# Shaping a minibinder against an MqsR family toxin

The surface this binder covered was an exposed β-strand, together with the loops, strands and helical patches around it. It belonged to an MqsR family toxin from a type II toxin-antitoxin system of Bacillales.

Target sequence: MMSEDHFVRDRIASFAEVEMLINTARDILHSENYYLEIQRNRRGEDPLDAFSTKNTLLALGFDVDDIAAEIRSLRLSDYVKTTVDLKRPDSPEFWVFEKTIQNRSVYIKFKIRHVKNKKIFCMSFHFPKWPITKKPYA

Starting binder, 66 residues: MLPYDLRDLSPADLARFVRANADGDDDDEVIVVVPIRRSDGTIVTYYIQLVGGRVVSLRVRRRRRR

Predicted starting complex, target first:
Amino acid sequence: MMSEDHFVRDRIASFAEVEMLINTARDILHSENYYLEIQRNRRGEDPLDAFSTKNTLLALGFDVDDIAAEIRSLRLSDYVKTTVDLKRPDSPEFWVFEKTIQNRSVYIKFKIRHVKNKKIFCMSFHFPKWPITKKPYA
Amino acid sequence: MLPYDLRDLSPADLARFVRANADGDDDDEVIVVVPIRRSDGTIVTYYIQLVGGRVVSLRVRRRRRR
Repeated sequence: MMSEDHFVRDRIASFAEVEMLINTARDILHSENYYLEIQRNRRGEDPLDAFSTKNTLLALGFDVDDIAAEIRSLRLSDYVKTTVDLKRPDSPEFWVFEKTIQNRSVYIKFKIRHVKNKKIFCMSFHFPKWPITKKPYA
Repeated sequence: MLPYDLRDLSPADLARFVRANADGDDDDEVIVVVPIRRSDGTIVTYYIQLVGGRVVSLRVRRRRRR
């Protein structure tokens, strides 16, 4: 019997897969029929948590439209990993990137959904708690 | 299901649509951004705030683009 400790949740997607993902996200954000959902914080989260999306946006002076701009300008060299949505295993994977914004590392985690309309769900846009040391196409 | 043209939805129907399709179905604070390009060249952007899966605000921003 396998325990949960044996599940592999992260993978490194191929160069071609990441390139296609980036181009798709860019095309969606330029299209006329899409929407962007951003998880800003979770209830019960420490309001002083410097590594939340809400507080990262405050520190950068960013609004939610700035998140769209940063996703639109992602490069292959920003890619970190692809990870399973453990909360919704039947849904698309999350794509993780890291960008330097205002000389600070920013962890960006989002997915593309094609349920009824083109949608980008950005789960994370925050300073990382731990250094991000490996980007496979950097 | 067929894609909706979000430009055809009233603000109330748009709020209902984004709520029904939200990925944050827990006690998360979520903001949904819906930019709509109108035929007269204006962009009307709706900002819909969801807390605990409930719509708590809807803001509208209008910009002219050519």

Every structure and binding effect here was computed rather than measured, and any could be mistaken. Each trial mutated the best binder so far, which we will call the template, and only predicted improvements were carried forward.

## The paired strands and the helices beside them

In trial 1, introducing V33I was a neutral change for predicted binding. Like valine, the isoleucine paired its backbone with target Leu36 and rested against target Val64. Its larger side chain also reached Leu36, to no evident benefit.

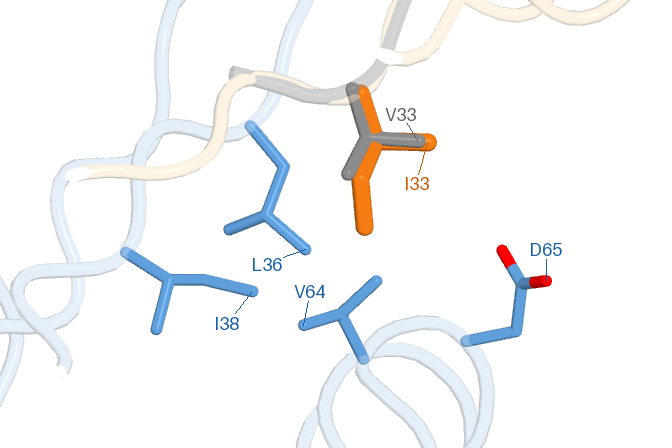
V33I beside target Leu36 and Val64, with the old side chain gray, the new one orange and target residues blue. Only one of the repeated predictions is pictured each time, with dashes for its possible hydrogen bonds; the description keeps to bonds found in a majority of the models.

Judged against the template, P3Y+N21Q+D28T+V32S conferred essentially no change in predicted binding in trial 2. Binder Gln21 gained contact with target Tyr35, while Tyr3, Thr28 and Ser32 of the binder had no lasting partners. The binder also docked differently, making individual effects hard to read.

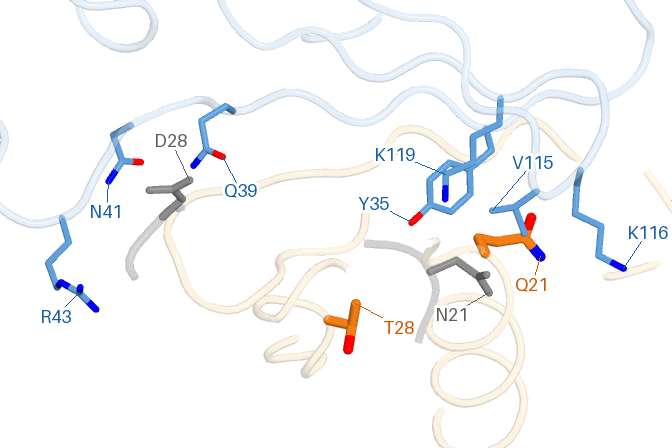
N21Q and D28T, with target Tyr35, Gln39, Arg43 and Lys119.

According to the prediction, the M1F+D5S variant of trial 3 bound about as well as the template. Binder position 1 let go of target Lys116, but binder Tyr4 picked that residue up, perhaps compensating. Position 5 stayed on the fringe.

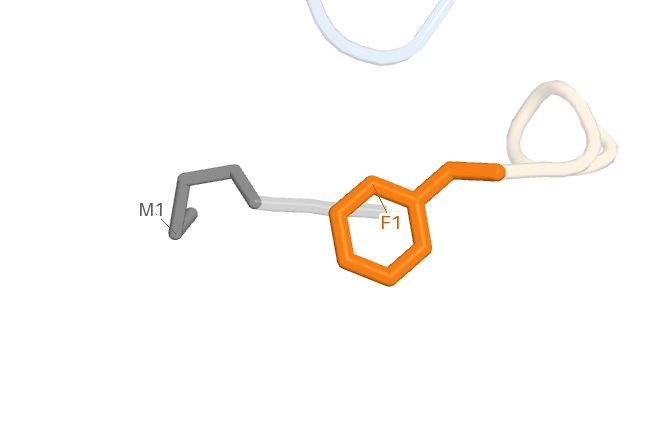
M1F, with the old binder laid onto the new pose and no target residue near enough to draw.

In trial 4, the modelled complex with V18R+V30F was less tight than the template's. Binder Phe30 reached beyond target Glu37 to Ile38, Gln39 and Phe121, but Arg18 lost the valine's contact with target Tyr35. The binder shifted, and its first helix lost hydrogen bonds to target Asn33 and Asn117. Either mutation could have been responsible.

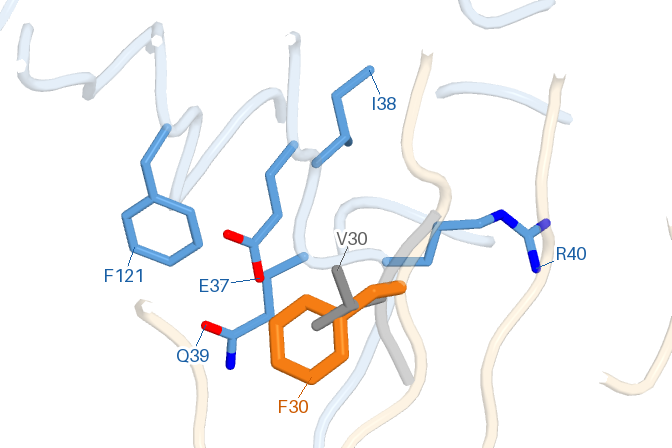
V30F among target Glu37, Ile38, Gln39 and Phe121.

Introduced in trial 5, L6K+E29L was a large setback for predicted binding. Binder Leu6 had nestled against target Tyr35 and Asn117, whereas lysine found no stable partner. Binder Leu29 kept the backbone pairing but gave up the glutamate's salt bridge to target Arg40. Lost hydrophobic contact and lost charge pairing may each have contributed.

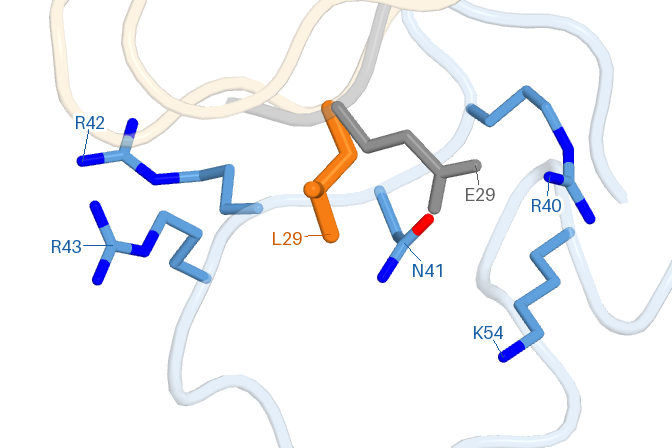
E29L near target Arg40, Asn41 and Lys54.

Against the template, P35Q conferred improved predicted binding in trial 6. Proline had lain against target Tyr34, but it has no amide hydrogen to donate. Glutamine kept that contact and added backbone hydrogen bonding with Tyr34. The longer strand pairing probably outweighed the bonds that the binder's first helix lost to target Asn33. This variant became the template.

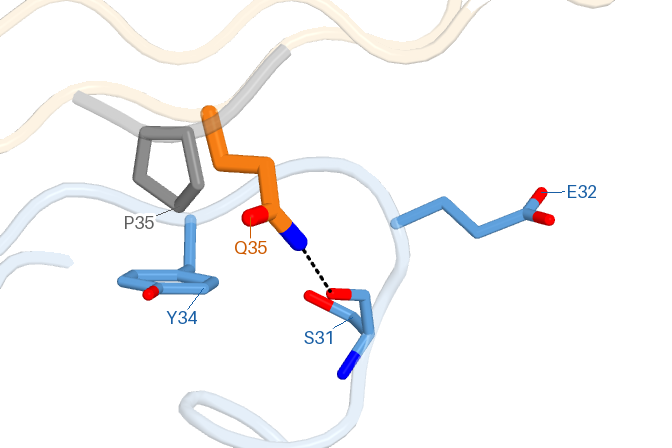
P35Q beside target Ser31, Glu32 and Tyr34.

## The loop facing the basic patch

In trial 7, the prediction had Y4E+F17Y+A22K+D23E binding better than the template. Binder Tyr17 still touched target Tyr35 and added a hydrogen bond to target Lys119, something its new hydroxyl allows. Binder Glu23 kept salt bridges to target Lys111 and Arg113 and lost that to Lys119, but escaped the aspartate's close approach to negatively charged target Glu37. Binder Glu4 met target Asn33, while Lys22 of the binder hardly engaged. All four mutations were carried forward, with none separately credited.

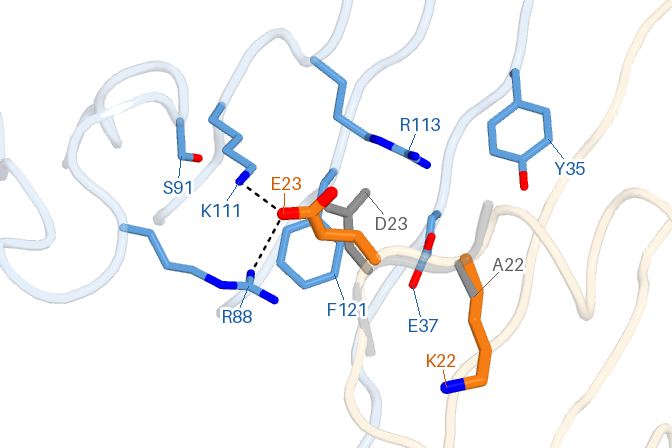
D23E and A22K, with target Glu37, Lys111, Arg113 and Phe121.

The complex with K22E+E23K+G24Y+R37Y, in trial 8, was predicted to be far less tight than the template's. Binder Glu22 took over the salt bridges to target Lys111 and Arg113, but position 23 disengaged, abandoning target Phe121. Binder Tyr24 lay against target Glu37, and binder Tyr37 traded a salt bridge with target Glu32 for backbone pairing. Moving the acid next door was apparently not enough in this combination.

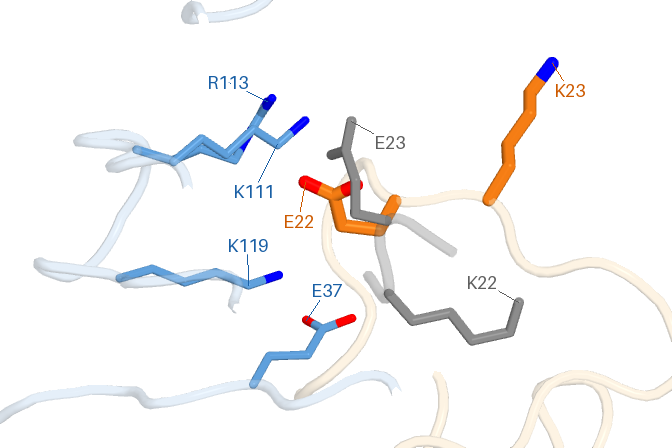
E23K and K22E near target Glu37, Lys111 and Arg113, with the old binder laid onto the new pose.

## Along the sheet and its charged ends

Introducing Q49R in trial 9 was neutral for predicted binding. The glutamine had made no lasting contact, and arginine brought its positive charge near target Arg40. That seemed tolerated, as did the loss of binder Tyr17's hydrogen bond.

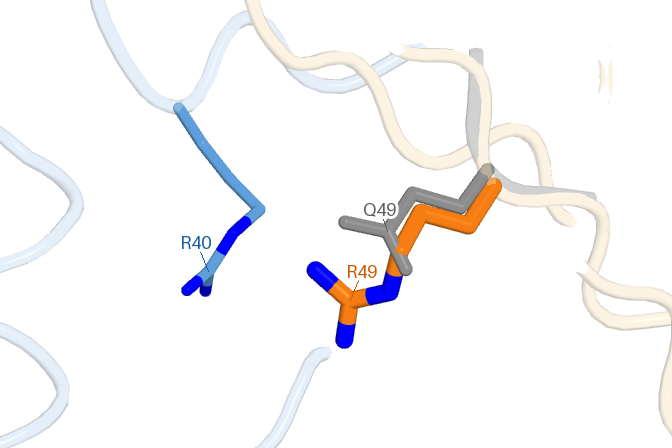
Q49R and target Arg40.

Compared with the template, I31V+Q35R left predicted binding about the same in trial 10. The smaller valine preserved contacts with target Ile38, Arg40 and Val64. Binder Arg35 lost the glutamine's hydrogen bonds to target Ser31 and Glu32 but still paired with Tyr34, suggesting that the backbone mattered most here.

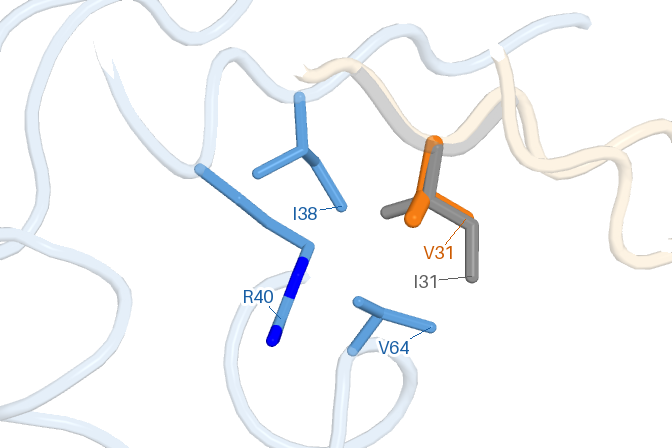
I31V with target Ile38, Arg40 and Val64.

By the prediction, the Y17M+E29V+V32N+R65Y variant of trial 11 bound worse than the template. Binder Val29 could not keep the salt bridges to target Arg40 and Lys54, nor binder Tyr65 the bridge to target Glu32. Methionine dropped the hydrogen bond to target Lys119, while asparagine gained one to target Tyr35. The missing charge pairs were a plausible cause.

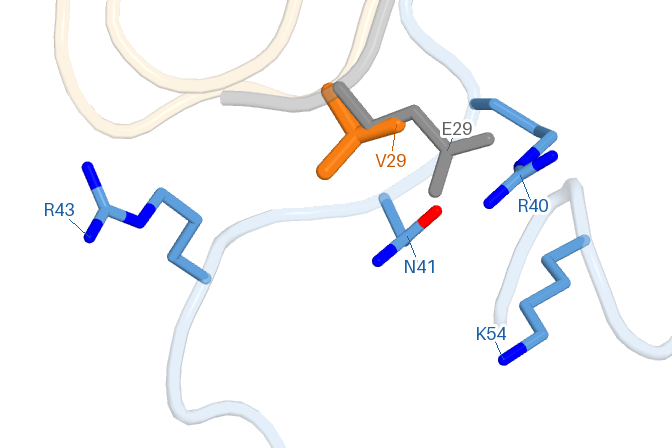
E29V near target Arg40, Asn41 and Lys54.

In trial 12, the modelled complex with Y17F+I31V+Q35R+R37L was about as tight as the template's. Binder Phe17 still touched target Tyr35 without bonding to Lys119, and positions 31 and 35 stayed paired. Binder Leu37 exchanged the salt bridge to target Glu32 for backbone hydrogen bonding. Those lost polar contacts therefore looked replaceable.

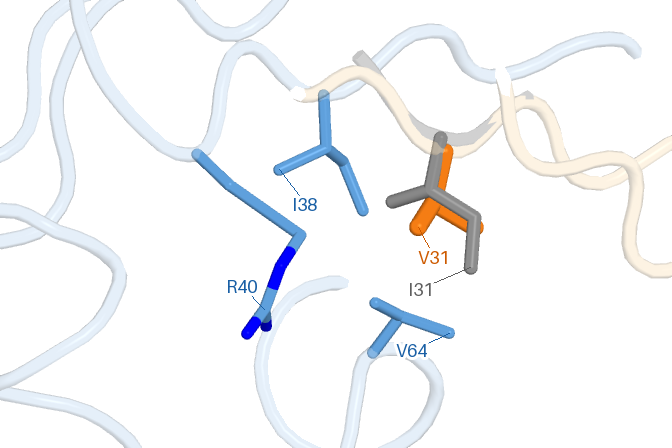
I31V beside target Ile38, Arg40 and Val64.

## The acidic loop and the first helix

Introduced alone in trial 13, E23K was a setback for predicted binding. Lysine kept the backbone bond to target Glu37 and still lay against target Arg113 and Phe121. However, the salt bridges vanished, and a positive charge now sat near target Lys111. With so much else preserved, charge reversal was the likely cause.

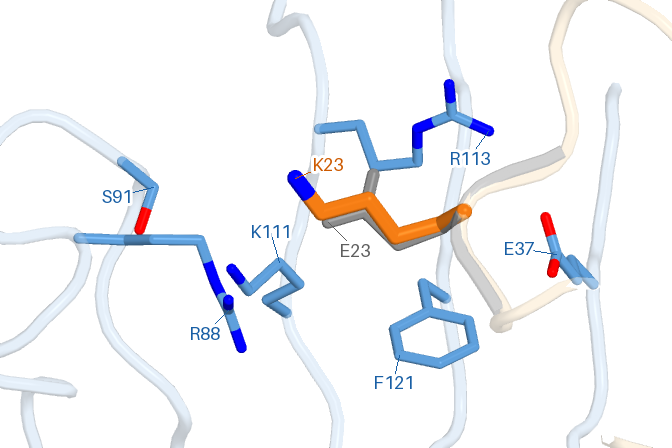
E23K among target Glu37, Lys111, Arg113 and Phe121.

Judged against the template, P3L+E4D+I36V+R37L made little difference to predicted binding in trial 14. Binder Leu3 retained target Asn33 and Lys118 but not Tyr34 or Asn117. The binder's shorter Asp4 lost contact, and its Val36 remained peripheral. Leucine at position 37 again gave up the salt bridge to target Glu32 without apparent cost.

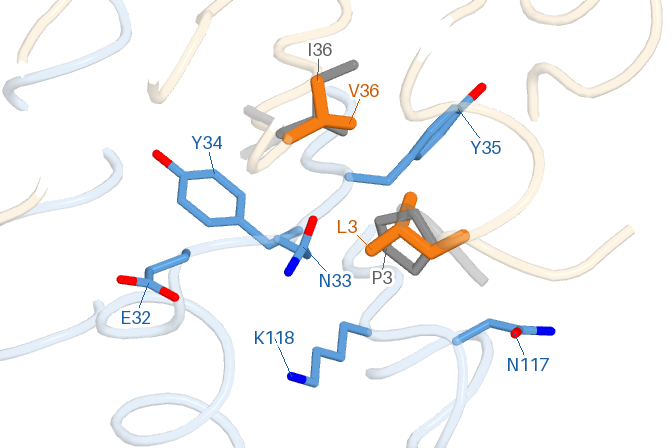
P3L and I36V, with target Glu32, Asn33, Tyr34 and Lys118.

According to the prediction, the D28Y variant of trial 15 bound much as the template did. Tyrosine lost the aspartate's hydrogen bond to the backbone of target Arg43, but touched target Asn41 as well as Gln39 and Arg42. Binder Asp27 now paired with Arg43, suggesting an adaptable loop.

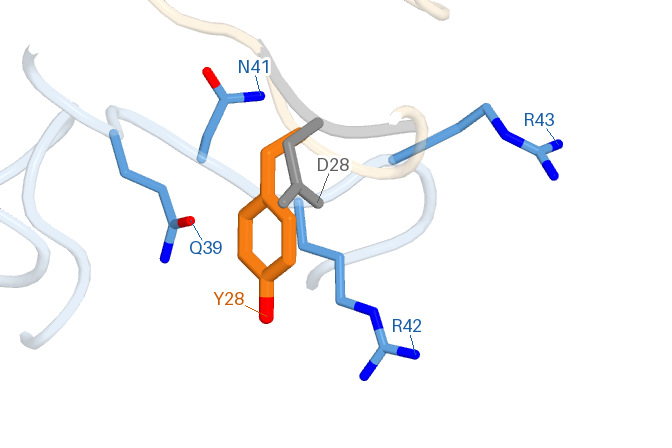
D28Y against target Gln39, Asn41, Arg42 and Arg43.

## The helices and the strand edge

The complex with P3K+E4H+N21L+E29R, in trial 16, was computed to be far less tight than the template's. Binder Lys3 and His4 both came away from the target, while binder Leu21 swapped a backbone bond to target Arg113 for contact with target Tyr35. Binder Arg29 stayed paired but replaced salt bridges with a like charge beside target Arg40. Repulsion and a loosened helix could both have mattered.

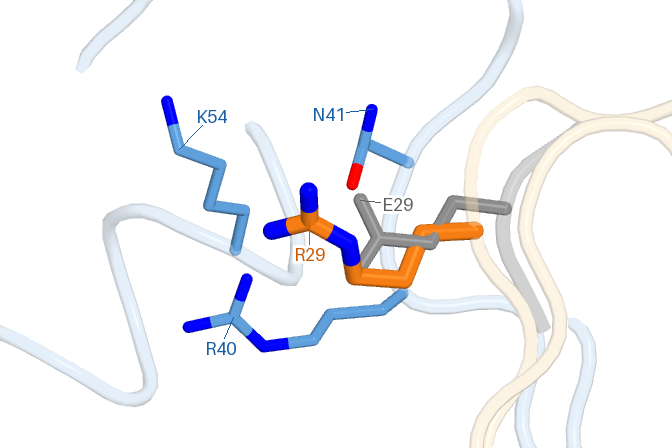
E29R with target Arg40, Asn41 and Lys54.

In trial 17, introducing M1S+N21W+V33W+Q35L was a large setback for predicted binding. Binder Trp21 lay against target Lys119, and binder Trp33 spread from target Val64 onto Tyr34 and Asp65. Leucine kept the strand pairing but lost the glutamine's side-chain hydrogen bonds, and serine found no partner. Binder Leu2 and Pro3 lost contacts, perhaps displaced by the added bulk, though the contacts did not single out a cause.

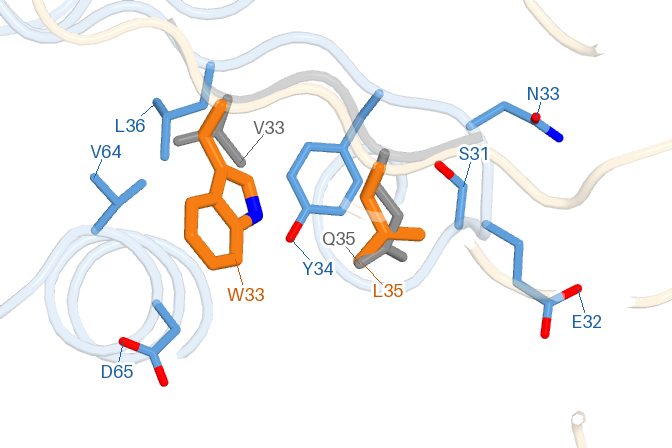
V33W and Q35L, with target Glu32, Tyr34, Leu36, Val64 and Asp65.

Against the template, P3V+L58V conferred improved predicted binding in trial 18. Binder Val3 kept the proline's contacts with target Asn33, Tyr34 and Lys118, and reached Lys119 instead of Asn117. Position 58 stayed off the interface. In the binder's loop, Asp25 and Asp26 took over target Arg43 from Asp27. An indirect effect of L58V could not be excluded, and both mutations were kept.

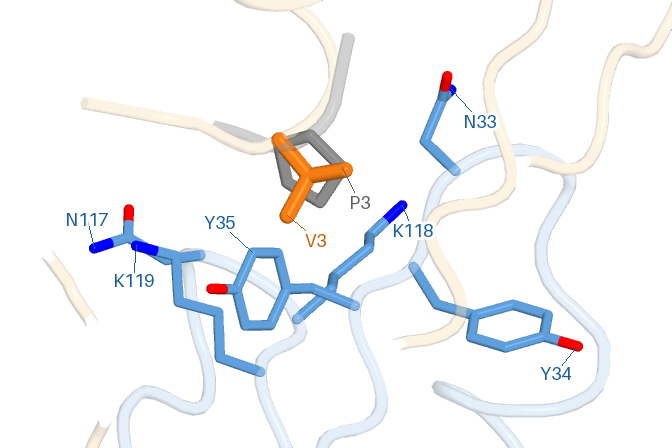
P3V among target Asn33, Tyr34, Lys118 and Lys119.

## The whole interface

The best design carried P3V+Y4E+F17Y+A22K+D23E+P35Q+L58V. It was predicted to bind far better than the starting binder, with a confidently modelled interface.

Final sequence: MLVEDLRDLSPADLARYVRANKEGDDDDEVIVVVQIRRSDGTIVTYYIQLVGGRVVSVRVRRRRRR

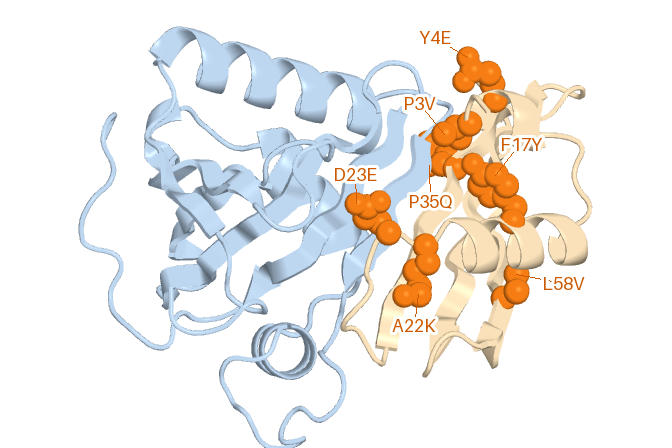
The final complex, with the target pale blue, the binder pale orange and side chains that differ from the start as orange spheres.

So what did this target want? The predictions favored a binder strand paired through positions 29, 31, 33 and 35 with target Arg40, Ile38, Leu36 and Tyr34. Valine or isoleucine suited positions 31 and 33, beside target Val64. Position 35 did better with a free backbone amide, which glutamine or arginine supplied.

Around that strand, they favored glutamate at binder position 23, facing target Lys111 and Arg113, and at 29, facing target Arg40 and Lys54. The case for 23 included an isolated mutation. Every replacement of 29 fared worse, but always alongside other mutations. The best design also set an aromatic residue at 17 and valine at 18 against target Tyr35, with a compact hydrophobic residue at 3. Binder positions 28, 37 and 49 were more forgiving.

The predictions argued against proline at 35 and lysine at 23 and, less directly, against removing the acid at 29, putting positive charges at 6 or 18, or loading 21 and 33 with tryptophan.